Engineer: The target is PaaJ, a phenylacetate-CoA oxygenase subunit from Bacillales: MTRKQKPIVNESDGETSDRNTADKAFEVRVALREVKDPEIPTLSLEDLGMVYDIIVDHQTVHVQLLPTFVGCPAQEFIRNQVLKRLDEIDGVNHADVTFVMDVPWTSERITETGRAKLEEFGIAPPPARFAPDYKPQCPYCEAHNSDVVSLFGPTACRAVYYCKNCKQPFEGMKFV

The starting minibinder is: DWIIRFIRFREKRHAKQMKELLKQYKKNGGKNEEEREIFYLVMELFFKRFLEFVIRFLRRELR

Structure prediction before any mutation:
Amino acid sequence: MTRKQKPIVNESDGETSDRNTADKAFEVRVALREVKDPEIPTLSLEDLGMVYDIIVDHQTVHVQLLPTFVGCPAQEFIRNQVLKRLDEIDGVNHADVTFVMDVPWTSERITETGRAKLEEFGIAPPPARFAPDYKPQCPYCEAHNSDVVSLFGPTACRAVYYCKNCKQPFEGMKFV
Amino acid sequence: DWIIRFIRFREKRHAKQMKELLKQYKKNGGKNEEEREIFYLVMELFFKRFLEFVIRFLRRELR
Repeated sequence: MTRKQKPIVNESDGETSDRNTADKAFEVRVALREVKDPEIPTLSLEDLGMVYDIIVDHQTVHVQLLPTFVGCPAQEFIRNQVLKRLDEIDGVNHADVTFVMDVPWTSERITETGRAKLEEFGIAPPPARFAPDYKPQCPYCEAHNSDVVSLFGPTACRAVYYCKNCKQPFEGMKFV
Repeated sequence: DWIIRFIRFREKRHAKQMKELLKQYKKNGGKNEEEREIFYLVMELFFKRFLEFVIRFLRRELR
């Protein structure tokens, strides 16, 4: 059994097959870290918490994604980028990507790595809980002294704030 | 096809952002110098983000 570059030549039971399935699912998950948000080029789908499940059945892979908001016109783009990346994985003969619409994406799903990447791009990460008086930390000067300017950012998940400390506008992720 | 559809979505979003900003300016922003400055800075942010998106997106997808 060398197609996974494992040294074991002889297999004794189905546990080795299950381990190879788990190894493949992990390989797919790592590969999906290379699929990036179309607006924030360092931010992966995994960083956003969009990967719901990865199901491996022999050489067939099913990836289930959560949309960040209903009706995102980027869904076809994201689907195609995931499929393109999966085609590059040895041992994947068929791949399928679906968006799971009956499980809501929430901003709590954004990982610690994703939060850091948002700040580096100049976007305040979402609050931990809904708070109508929320004042995000400014990604430039780190002060918590901002006002909401517009609830209409580049996507439905973002809003625009003005930092009264450094006098710069910035985008922030909304609690969803 | 999908490239054009996504760019059109972002264009509509940008236009909506500008409409809302102009509406707020007509109500409040013209009343004092600070509110006018905030309006210009936010307008600048919207254009910068939109242009950066278009340039980066096209360079990546047309490669």

How does it sit?

Analyst: On two helices. Helix 1 runs from the target's Phe77, past Pro38, Glu39 and Pro73, to its loop at Phe152 to Thr155. Helix 2 returns across the target's strand residues Tyr162, Val160 and Pro169 toward Phe121 and Phe77. All structures and binding effects here are computed predictions, not experimental findings.

Engineer: What does mutating the binder's Phe46 to Tyr do?

Analyst: The mutant scores level with the parent, the best design so far. Either ring in helix 2 rests on the target's Val160, and the hydroxyl finds no partner.

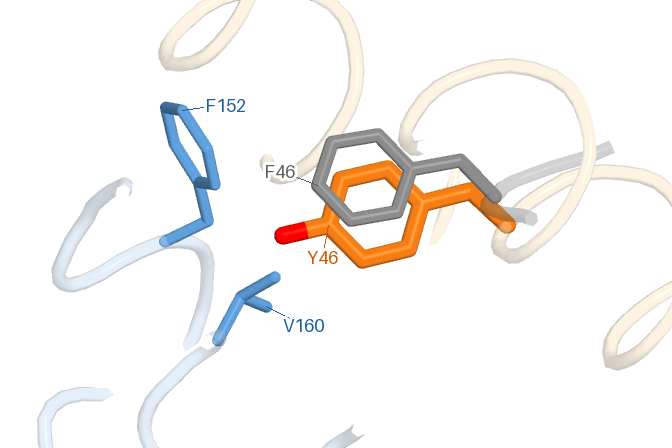
Phe46 to Tyr near target Phe152 and Val160, with the old side chain gray, the new one orange and target residues blue. Each close-up shows one of several predicted models, with close polar atoms joined by dashes; the text follows the consensus of the predictions, so the two can differ.

Engineer: And Ile38 to Ser, on the same helix?

Analyst: It scores far below the parent. Isoleucine lies against the target's Tyr162, whereas with serine the binder's placement becomes uncertain. A small polar group probably cannot replace that hydrophobic support.

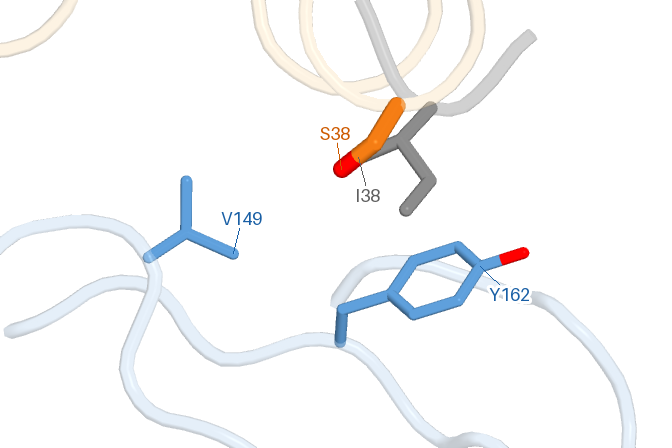
Ile38 to Ser, with target Val149 and Tyr162.

Engineer: What about Phe9 to Ser, in helix 1?

Analyst: The score hardly moves. Phenylalanine packs against the target's Pro73 and serine only grazes it, so that contact seems to matter little in this parent.

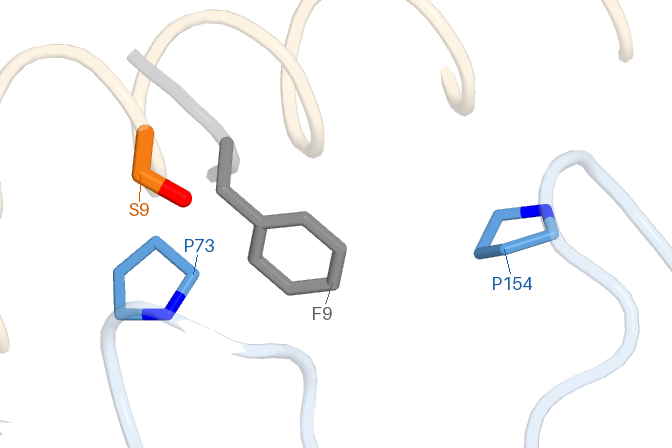
Phe9 to Ser, with target Pro73 and Pro154.

Engineer: Glu61 to Ile, near the end of helix 2?

Analyst: About even with the parent. Glutamate leans on the target's Phe77, while isoleucine makes no lasting contact. New contacts elsewhere, including binder Arg60 with target Lys36, may compensate.

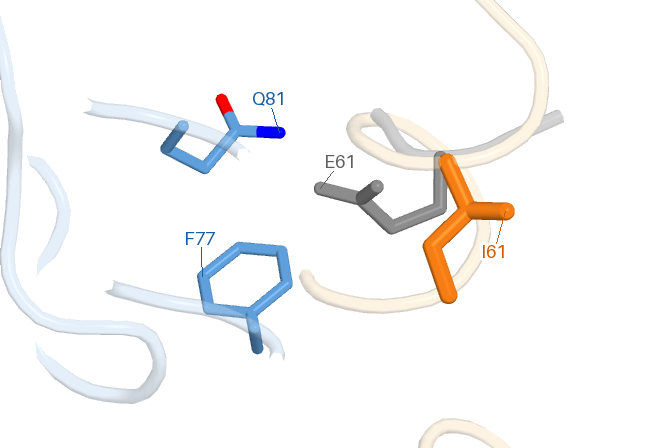
Glu61 to Ile, with target Phe77 and Gln81.

Engineer: How does Phe6 to Tyr fare?

Analyst: This mutant scores above the parent and replaces it. The ring still nestles among the target's Pro38, Pro73 and Ala74, and now also packs against and hydrogen-bonds to its Glu39. Tyrosine plausibly suits a nonpolar patch with a carboxylate at the rim. The binder's Phe9 also reaches target Phe69.

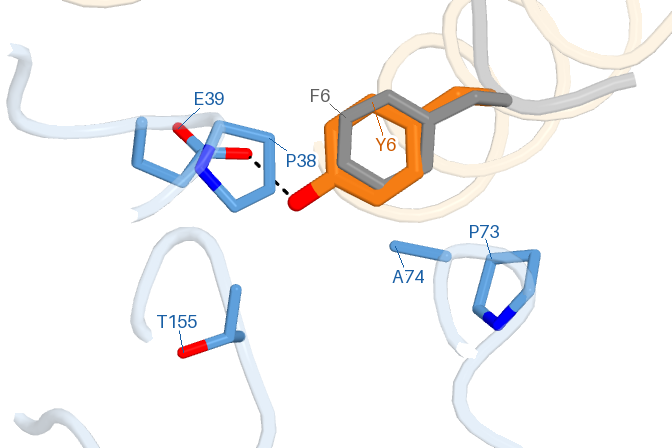
Phe6 to Tyr, with target Pro38, Glu39, Pro73, Ala74 and Thr155.

Engineer: Trp2 to Tyr, at the start of helix 1?

Analyst: It ties with the parent, more or less. Tryptophan covers the target's Ala74 and Phe77. Tyrosine keeps Phe77, trades Ala74 for Glu76 and Asn80, and hydrogen-bonds to Gln81, with no net benefit.

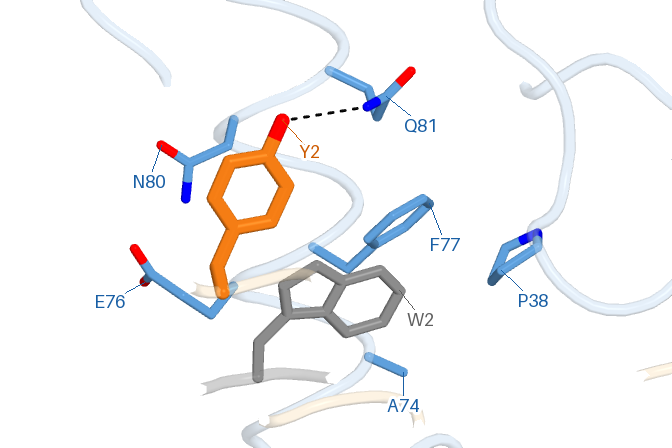
Trp2 to Tyr, with target Ala74, Glu76, Phe77, Asn80 and Gln81.

Engineer: What happens with Gln24 to Met?

Analyst: The score falls below the parent's. Glutamine, late in helix 1, hydrogen-bonds to the backbone of target Val149, and methionine merely packs there. That backbone appears to prefer a polar partner.

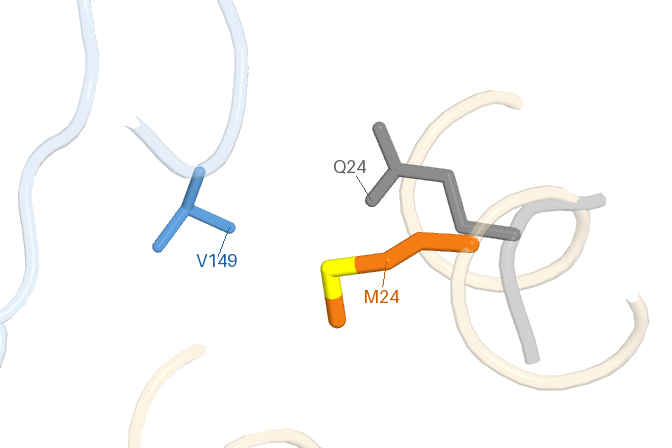
Gln24 to Met, with target Val149.

Engineer: And Phe9 to Ala?

Analyst: It scores below the parent. Alanine retains the target's Pro73 but loses Phe69. Serine was tolerated here, but in the earlier parent, where the ring lacked that Phe69 contact. The ring may matter more now that Tyr6 is present.

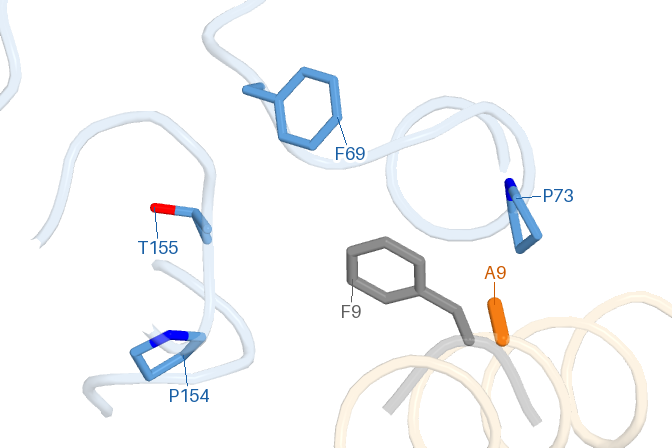
Phe9 to Ala, with target Phe69 and Pro73.

Engineer: What does Trp2 to Pro give?

Analyst: Much the same score as the parent. Proline gives up the target's Ala74 but touches Glu76 and Phe77. Helices generally tolerate proline in their first turn, and this position evidently needs no large ring.

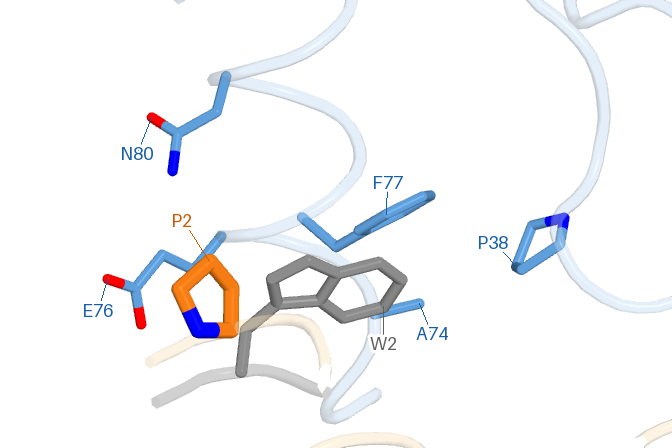
Trp2 to Pro, with target Ala74, Glu76 and Phe77.

Engineer: And Arg13 to Pro?

Analyst: That mutant lands far below the parent. Arginine hydrogen-bonds to the backbone of target Gly153 and Thr155 and packs along Pro154 and Thr155. Proline just brushes Gly153 and Pro154. It cannot donate hydrogen bonds and, midway along helix 1, may also distort the helix.

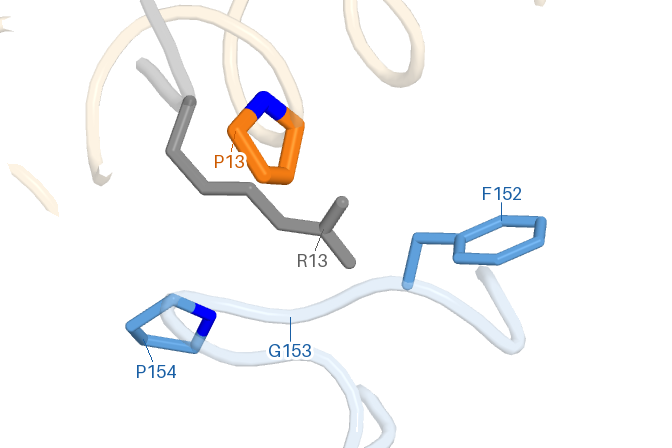
Arg13 to Pro, with target Phe152, Gly153 and Pro154, and the old binder overlaid on the new pose.

Engineer: How about Arg13 to Tyr?

Analyst: It too scores far below. Tyrosine preserves the packing and hydrogen-bonds to the backbone of target Thr155 and Ala156, but the bond to Gly153 goes. Arginine's flexible reach and multiple donors probably fit this loop in a way a rigid ring cannot.

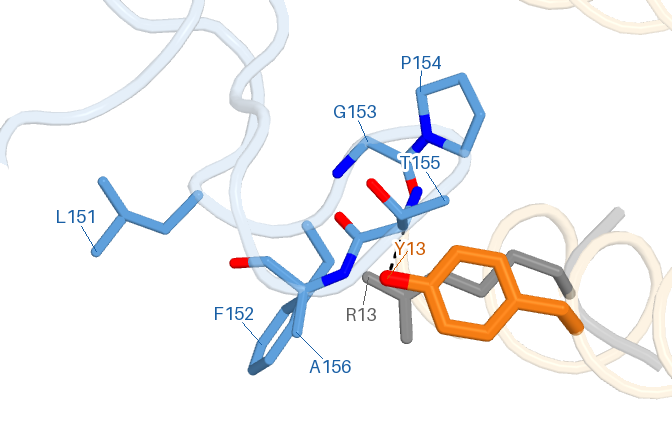
Arg13 to Tyr, with the target loop from Leu151 to Ala156.

Engineer: Arg56 to Met, in helix 2?

Analyst: The score is essentially unchanged. Arginine lies against the target's Pro41 and Phe121, while methionine shifts to Glu39. Neither the charge nor those particular contacts seem essential.

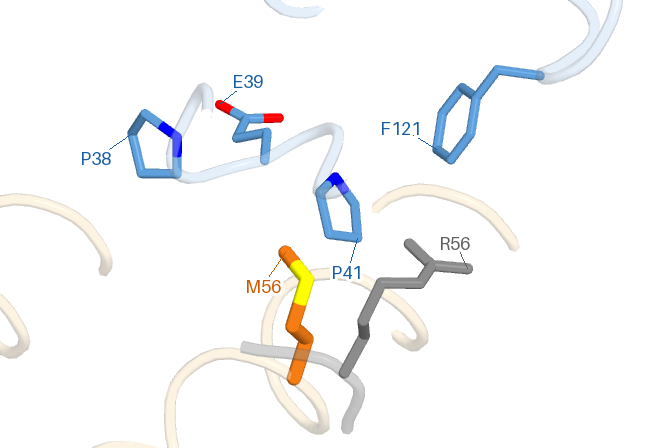
Arg56 to Met, with target Glu39, Pro41 and Phe121.

Engineer: What comes of Val42 to Thr?

Analyst: It scores above the parent, so Thr42 is carried forward with Tyr6. Valine touches the target's Val149 and Pro169; threonine, similar in shape but polar, keeps only Val149. Elsewhere, binder Arg56 hydrogen-bonds to the backbone of target Glu39, and binder Arg49 forms a salt bridge with target Glu171. That bridge also appears in mutants that gain nothing, so the contacts don't clearly explain the improvement.

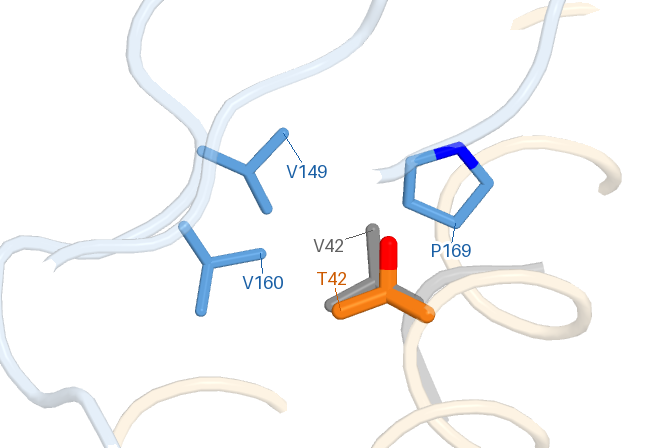
Val42 to Thr, with target Val149, Val160 and Pro169.

Engineer: What does Arg13 to Tyr do in this parent?

Analyst: Again it scores far below. Tyrosine now rests only on the target's Phe152, without arginine's backbone bonds to Gly153 and Thr155, and binder Gln17 loses its bond to the Phe152 backbone. All the replacements at position 13 lose the Gly153 bond, which suggests it helps anchor the loop.

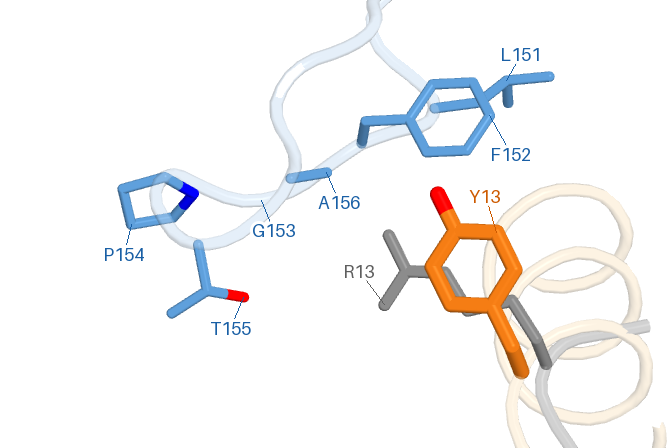
Arg13 to Tyr in the Thr42 parent, with target Leu151 to Ala156.

Engineer: And Glu20 to Arg, in helix 1?

Analyst: The mutant scores above the parent and takes its place. Both side chains pack on the target's Phe152, so the contacts alone don't say why. A positive guanidinium group may suit the aromatic face better than a carboxylate does.

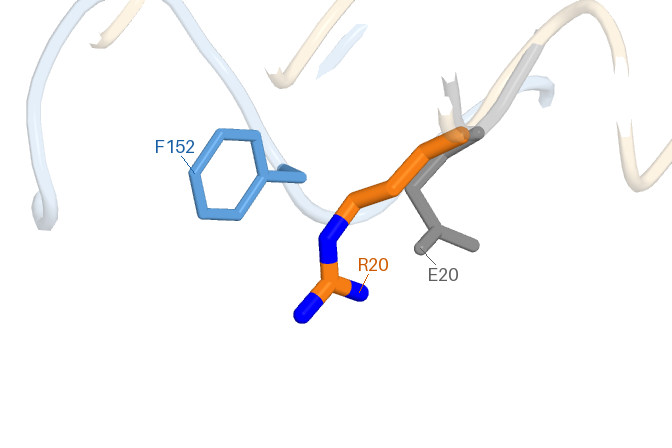
Glu20 to Arg, with target Phe152.

Engineer: What about Gln17 to Asn, a turn away?

Analyst: Its score comes in below the parent's. Glutamine hydrogen-bonds to the backbone of target Phe152 and packs along Phe152, Gly153 and Pro154. The shorter asparagine bonds to the backbone of Phe152 and Gly153 but loses the packing, and binder Arg13 and Lys16 slip off Phe152. The extra bond apparently cannot make up for the looser fit.

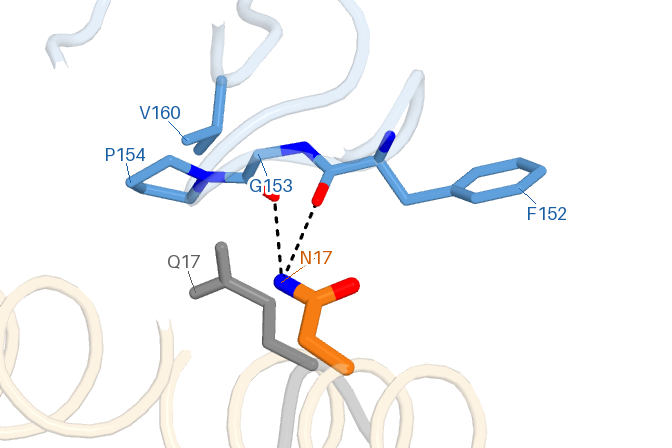
Gln17 to Asn, with target Phe152, Gly153 and Pro154.

Engineer: Which design is best overall?

Analyst: The one combining Phe6 to Tyr, Val42 to Thr and Glu20 to Arg. It scores far above the start, and its interface is predicted with confidence.

Its sequence is: DWIIRYIRFREKRHAKQMKRLLKQYKKNGGKNEEEREIFYLTMELFFKRFLEFVIRFLRRELR

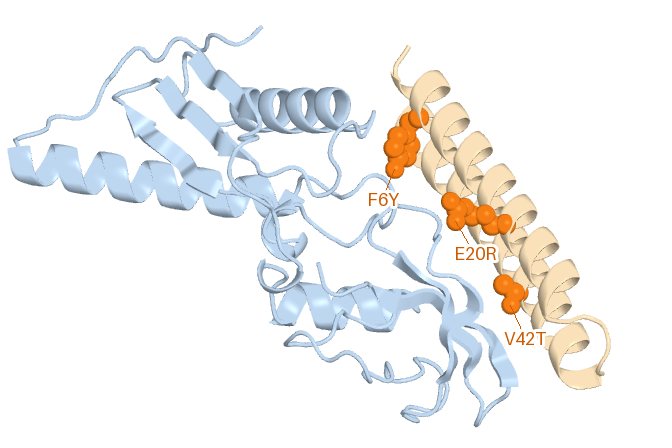
The final complex, with the target pale blue, the binder pale orange and side chains that differ from the start as orange spheres.

Engineer: So what does this target want from a binder?

Analyst: Along the target's Phe152 to Thr155 loop, the predictions favor long polar side chains that pack closely: Arg13 and Gln17 bonding to the backbone, and Arg20 against Phe152. They favor Gln24 bonding to the backbone of target Val149, with Thr42 beside that valine, and hydrophobic Ile38 on target Tyr162. At the other end they favor aromatic rings, with Tyr6 reaching target Glu39 and, alongside it, Phe9 on target Phe69 and Pro73.

Binder positions 2, 46, 56 and 61 tolerate the mutations tried. The predictions argue most strongly against proline or tyrosine at 13 and serine at 38, and also against shortening Gln17, replacing Gln24 with methionine, or trimming Phe9 to alanine once Tyr6 is in place.